Interviewer: The target is PTS lactose/cellobiose transporter subunit IIA from Lactobacillaceae.

Target sequence: MEKSTKSQELISVSMQIIMHAGNAKNLASSAFEAAKTKNFKKAQEQIDSARSEITSAHNAQTNIIQSEAKGVVYDYSPLFAHAQDTLMTISSEMNNIERMIEVLKILFEKEENYNE

Starting nanobody, numbered sequentially along the chain: EVQLLESGGGEVQPGGSLRLSCAASGFISSFNAMSWYRQAPGKQREWVSTIFSGGTILYAESVKGRFTISRDNAKNTLYLQMSSLRAEDTAVYYCAAIRLRRAGGNLGSYNLFFYWGQGTLVTVKP

Here is the predicted structure of the unmutated complex.
Amino acid sequence: MEKSTKSQELISVSMQIIMHAGNAKNLASSAFEAAKTKNFKKAQEQIDSARSEITSAHNAQTNIIQSEAKGVVYDYSPLFAHAQDTLMTISSEMNNIERMIEVLKILFEKEENYNE
Amino acid sequence: EVQLLESGGGEVQPGGSLRLSCAASGFISSFNAMSWYRQAPGKQREWVSTIFSGGTILYAESVKGRFTISRDNAKNTLYLQMSSLRAEDTAVYYCAAIRLRRAGGNLGSYNLFFYWGQGTLVTVKP
């Protein structure tokens, strides 16, 4: 009973992590599209929402990690490992999108100066 | 491009049954996984069930034995058969699909695409 509950916990947490990571990627992608049309207010709102999704995914992962550090034994879960890899990959993608939005701001400022 | 459209929600008594459908605009066989999630008022969206392209099925513990996920590739439709419904099953139910595609042609990397439907409301009366 307890072992089956721990395995089920890992499955559920993994699917929550994947959901939050997927939501963050969708929001960050939409933020970049908004920034391309100079809608930086919407872009920032969507980035903030994406960061919240990443935080939620990390919180789910942290609870498992803290339990393990306290001596709870979890069997290796390839699904959980995949969820963690997905989260870290998308977190990196989101950071790069934020930097690209900053580049767009700089480019649009230079465009305005040339038109003066 | 990919559209997911849920239907079959409604009001039901405790112990009752409903069958949710999720129609896809593309070939559902091209998805690596399809899932149901649900969001109760004031709560975060939570995972319910997943069916993988290879046929493996997973359920959240709270619905195991009461809900059955299935897919019909010919109809491009994902189903969730819900039975023995309880008040705590009241939520908006969302269809989701996951696809991995190679990024940048011959670069050898993969992008995850996560698609959502609009949701269908299931209300189980107290």

Designer: All structures and binding effects here are computed estimates, untested by experiment.

Interviewer: The first round is L58A, at a CDR2 leucine resting against target Ile11. Is binding tighter, looser or the same?

Designer: Tighter, by prediction, so L58A becomes the incumbent. Alanine only grazes Ile11, and the contacts alone don't explain the gain.

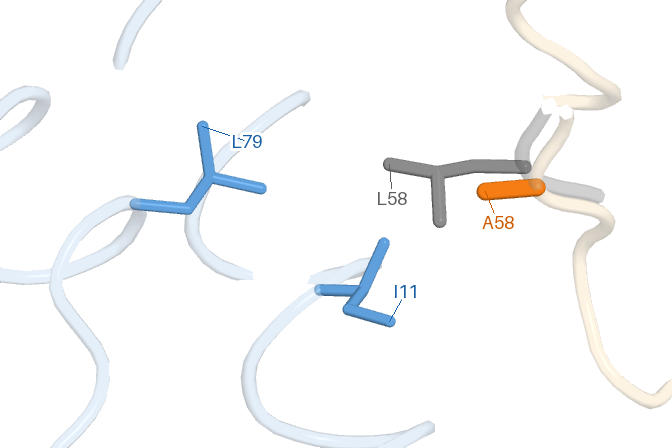
L58A beside target Ile11 and Leu79, with the old side chain gray, the new one orange and target residues blue. The close-ups each come from a single predicted structure, whose polar contacts are dashed; the text goes by what most predictions agree on, which may be fewer bonds.

Interviewer: CDR3's Leu112 packs against target Ile90. Does L112I give the target a stronger partner than the incumbent?

Designer: No, a far weaker one is predicted. Isoleucine meets target Ile18 and Thr86 instead. It is similarly hydrophobic but branches nearer the backbone, so shape probably matters here.

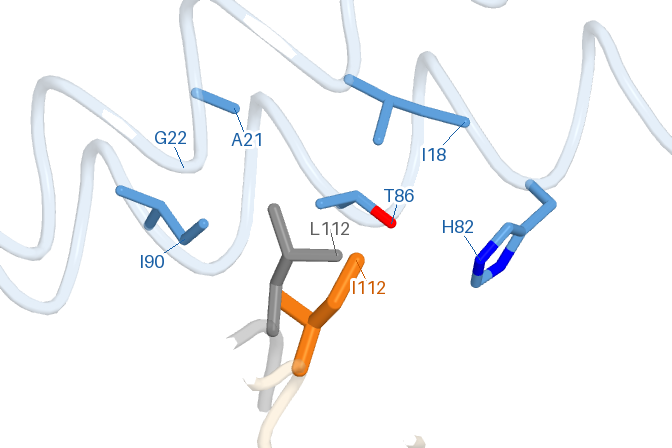
L112I among target Ile18, Thr86 and Ile90.

Interviewer: CDR2's Thr50 lies against target Met15. What happens to affinity with T50Y?

Designer: Predicted affinity falls sharply, and the binder has no reliable placement on the target. There may be too little room for a ring beside Met15.

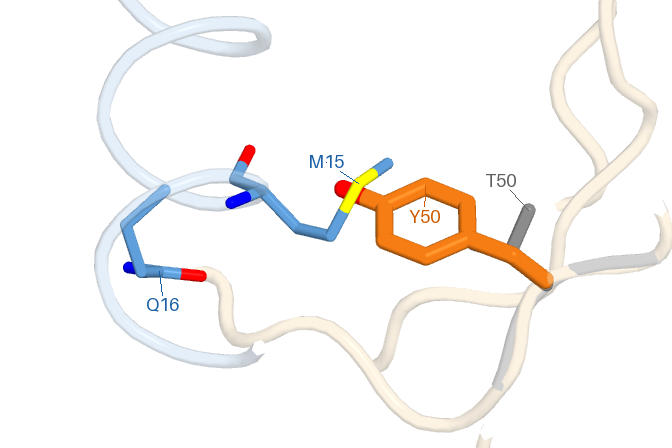
T50Y laid onto the earlier design's pose, near target Met15 and Gln16.

Interviewer: In CDR3, Gly108 has no steady contact, while Phe114 covers target Ile18, Met19 and Gly22 and hydrogen-bonds through its backbone to Asn26. What do G108Y and F114Y together do to the strength of the complex?

Designer: They weaken it greatly in the model, leaving no convincing bound arrangement. Either added bulk in the loop or a hydroxyl on that nonpolar patch could be responsible.

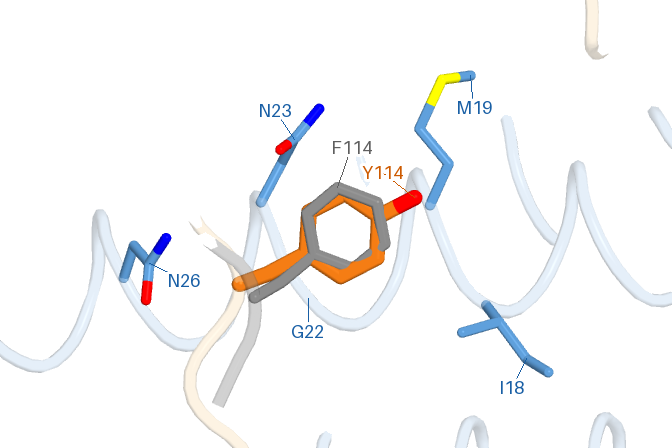
F114Y with target Ile18, Met19, Gly22 and Asn26.

Interviewer: Should I expect S109H with L112V to boost binding? CDR3's Ser109 has no regular partner, and Leu112 touches target Ile90.

Designer: No, expect a steep decline. The new contacts can't be assigned with confidence. Valine may be too short to replace leucine, but its effect can't be separated from the histidine's.

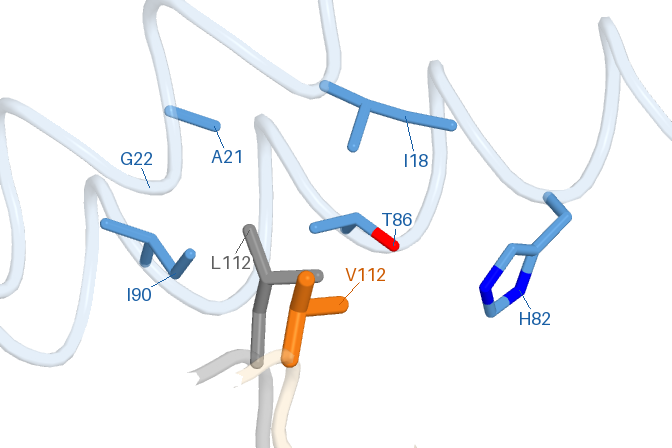
L112V near target Ile18, Thr86 and Ile90.

Interviewer: Give a verdict on M34L, at a CDR1 methionine without stable target contact: tighter, looser or the same?

Designer: About the same predicted binding, so the incumbent stays. Leucine doesn't engage the target either, which may be why this conservative substitution matters little.

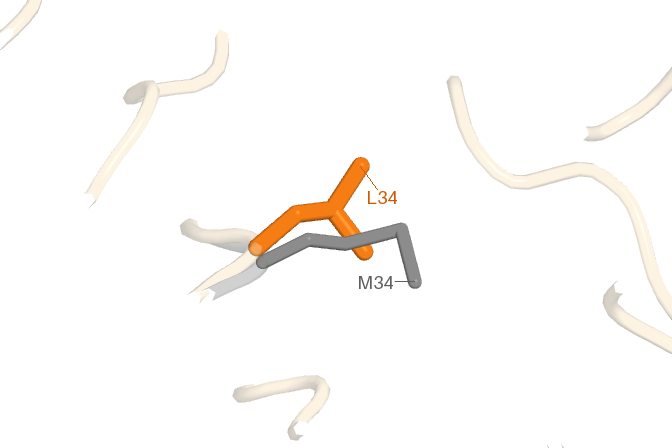
M34L, with no target residue close enough to draw.

Interviewer: Does L112F with F114N make a stronger partner? Binder Leu112 meets target Ile90, and Phe114 meets target Ile18, Met19, Gly22 and Asn26.

Designer: No, a much weaker one is expected, with no dependable pose. Phenylalanine might crowd position 112, or small, polar asparagine might sacrifice the ring's packing at 114. Neither effect is isolated.

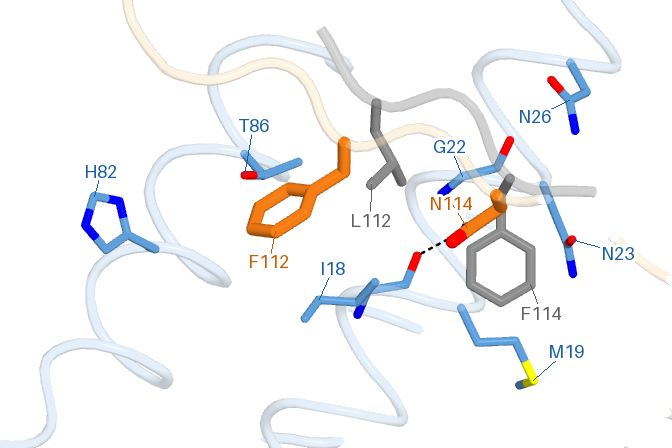
L112F and F114N with target Ile18, Met19, Asn26 and Thr86.

Interviewer: What happens to affinity when S109G removes the side chain of that unengaged CDR3 serine?

Designer: Computed affinity holds about steady, and the substitution isn't kept. Glycine also finds no partner, suggesting the serine's hydroxyl contributes little.

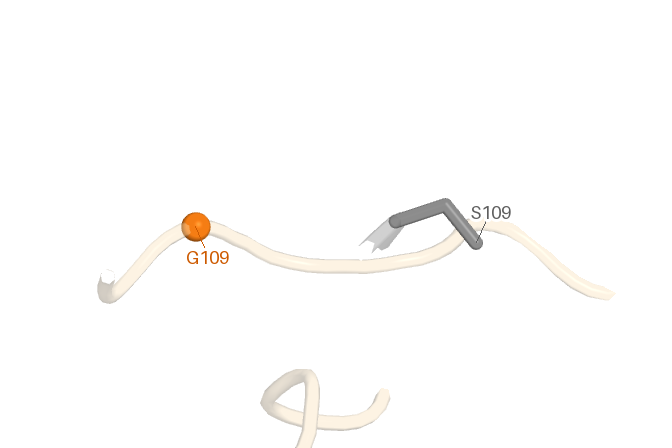
S109G, with the old binder laid onto the new pose and no target residue near enough to show.

Interviewer: CDR3's Leu107 also lacks a consistent contact. What does L107R do to the complex's strength?

Designer: Nothing notable in the prediction, so leucine stays. Arginine forms no lasting contact, and its charge is probably accommodated by solvent.

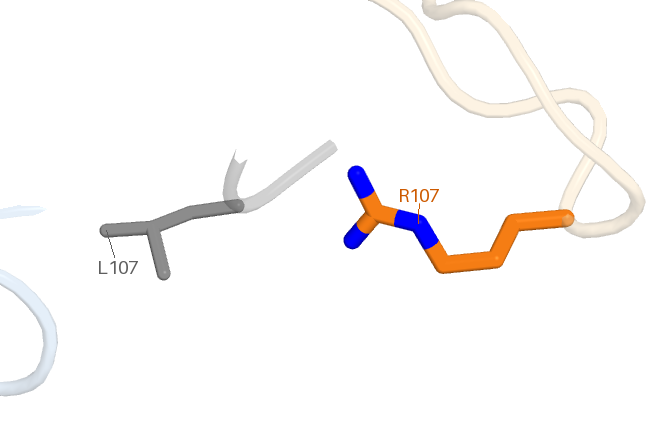
L107R, with the old binder laid onto the new pose and no target residue in drawing range.

Interviewer: Should I expect a boost from Y110Q, at a CDR3 tyrosine with no steady hold on the target?

Designer: No, expect little change, and the incumbent stands. Glutamine gains no hold either, so the ring seems dispensable.

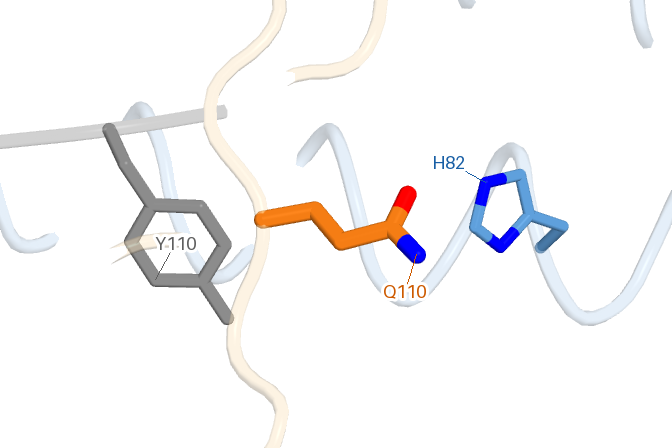
Y110Q near target His82, with the old binder laid onto the new pose.

Interviewer: M34L and Y110T together replace two residues without steady target contacts. Tighter, looser or the same?

Designer: Tighter in the model, and both enter the incumbent. Thr110 packs against target Thr89 and Ile90, hydrogen-bonds to Glu93, and makes backbone hydrogen bonds to Lys25 and Glu93. Binder Leu112 also gains a backbone bond to Lys25.

A small hydroxyl-bearing residue may let the loop settle closer. Since M34L alone changes little, Y110T is the likelier cause, though it could depend on Leu34.

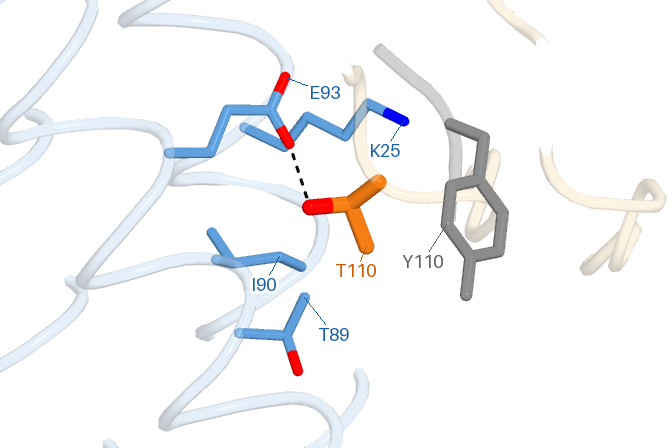
Y110T with target Lys25, Thr89, Ile90 and Glu93.

Interviewer: Binder Thr50 and Ala58 now just brush target Met15 and Ile11, respectively. Does T50L with A58E make a stronger partner?

Designer: No, a far weaker one by prediction, with no trustworthy placement. Like tyrosine, leucine may be too large at position 50, but this round can't rule out the glutamate.

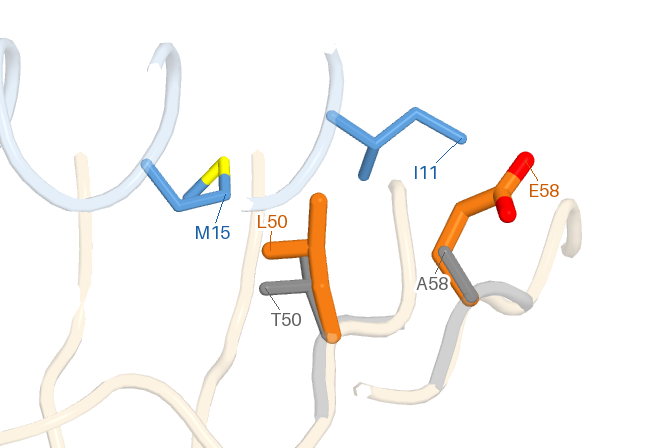
T50L and A58E laid onto the earlier design's pose, beside target Ile11 and Met15.

Interviewer: CDR3's Phe113 grazes target Lys25, while Phe114 retains its contacts with target Ile18, Met19, Gly22 and Asn26. What happens to affinity with F113I plus F114E?

Designer: Modelled affinity drops steeply, and the bound geometry is uncertain. Burying a charge against Ile18 and Met19 would plausibly be costly, although F113I may contribute.

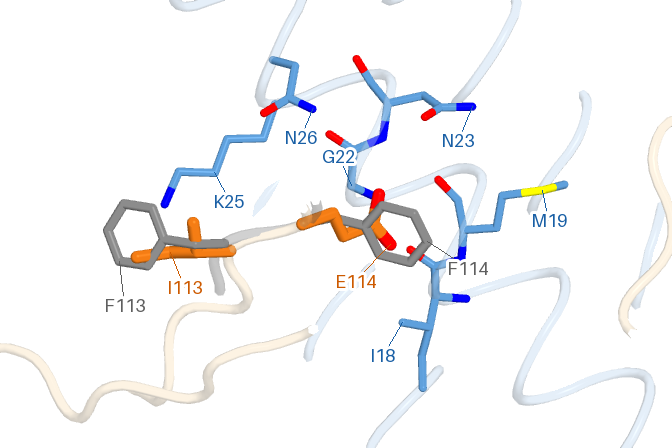
F113I and F114E laid onto the earlier design's pose, near target Ile18, Met19, Lys25 and Asn26.

Interviewer: What does F114Y alone, on that same patch, do to the strength of the complex?

Designer: It is predicted to weaken it greatly, again without a credible pose. The site appears to lack room or a partner for even one added hydroxyl. That could also account for the earlier result with G108Y.

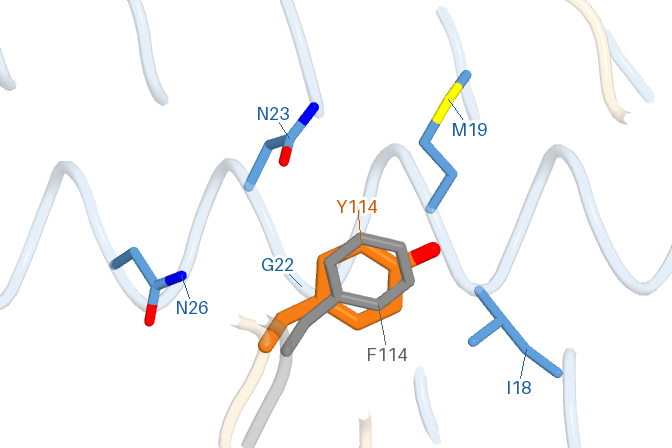
F114Y beside target Ile18, Met19, Gly22, Asn23 and Asn26.

Interviewer: CDR3's Leu100 makes only glancing contact with target His82. Should I expect L100F to boost binding?

Designer: Yes, a boost is predicted, and L100F is carried forward. The ring packs against target Ile18 and His82, and binder Ile98 now reaches Ile18 too. Binder Thr110 loses its backbone bonds to Lys25 and Glu93 and its packing against Thr89, so the fuller hydrophobic contact apparently outweighs those losses.

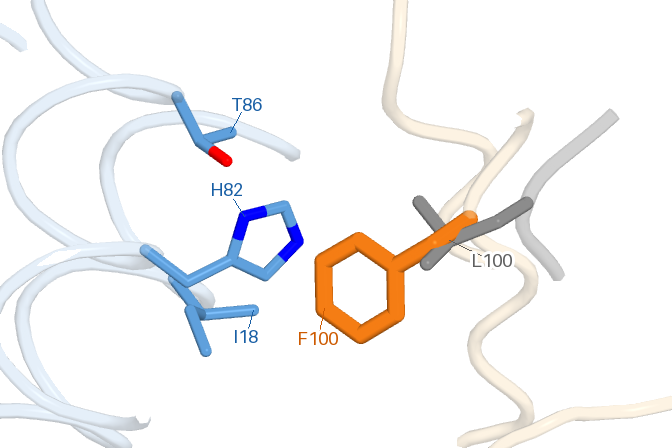
L100F with target Ile18, His82 and Thr86.

Interviewer: Binder Ala58 skims target Ile11, and CDR3's Asn111 has no stable contact. What is the verdict on A58E with N111S?

Designer: About the same predicted binding, so neither is kept. Glu58 packs against target Lys3 and Ile11 and forms a salt bridge with Lys3, while binder Leu112 regains target Ile90. Ser111 stays unengaged. The cost of shedding water may offset the salt bridge. Glutamate's tolerance here also points toward T50L as the problem in their earlier pairing.

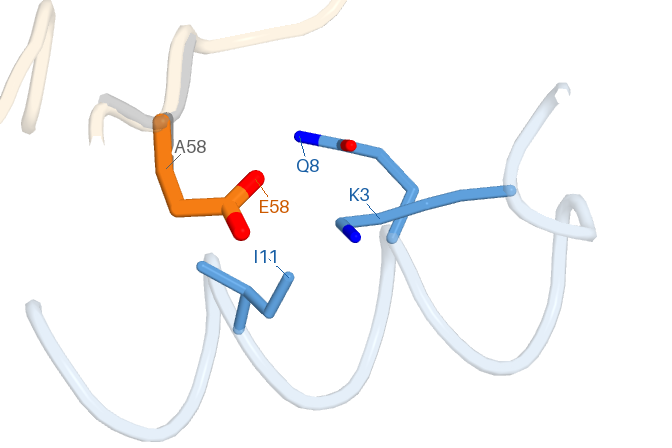
A58E with target Lys3, Gln8 and Ile11.

Interviewer: Which design ranks highest overall?

Designer: The one carrying M34L, L58A, L100F and Y110T. It has a confidently modelled interface and is predicted to bind far better than the start.

Its sequence is: EVQLLESGGGEVQPGGSLRLSCAASGFISSFNALSWYRQAPGKQREWVSTIFSGGTIAYAESVKGRFTISRDNAKNTLYLQMSSLRAEDTAVYYCAAIRFRRAGGNLGSTNLFFYWGQGTLVTVKP

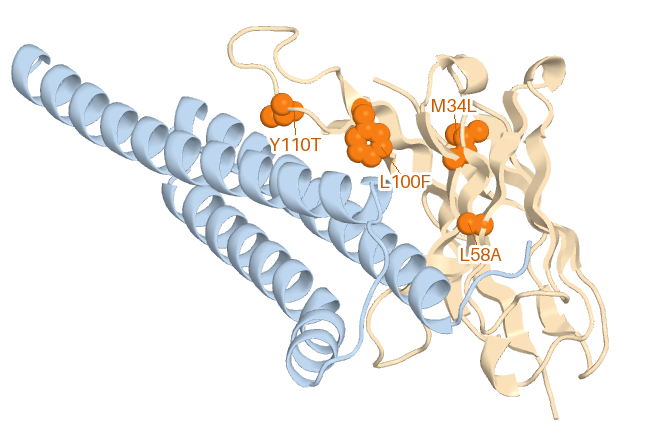
The whole final complex, with the target pale blue, the binder pale orange and side chains that differ from the start as orange spheres.

Interviewer: What does this target want from a binder?

Designer: The predictions favor closely fitted hydrophobic side chains on its helices, supported by hydrogen bonds. In the binder's framework, Trp47 covers target Ile11, Ser12 and Met15, while Tyr37, Arg45 and Trp116 surround target Met19. These residues also hydrogen-bond to target Met15, Gln16 and Asn23, and binder Tyr59 and Lys64 bond to target Gln8. None is varied, so their importance is inferred from contacts.

In CDR3, the predictions favor Ile98 and an aromatic Phe100 around target Ile18, Leu112 against target Ala21, Gly22 and Thr86, and Phe114 over target Ile18, Met19 and Gly22. They also favor small residues in binder Thr50, Ala58 and Thr110, although Thr110 is not among the final design's main contacts.

They argue against enlarging position 50, reshaping Leu112 or adding polarity at 114, and they show little to gain from the substitutions at the unengaged positions 107 and 109.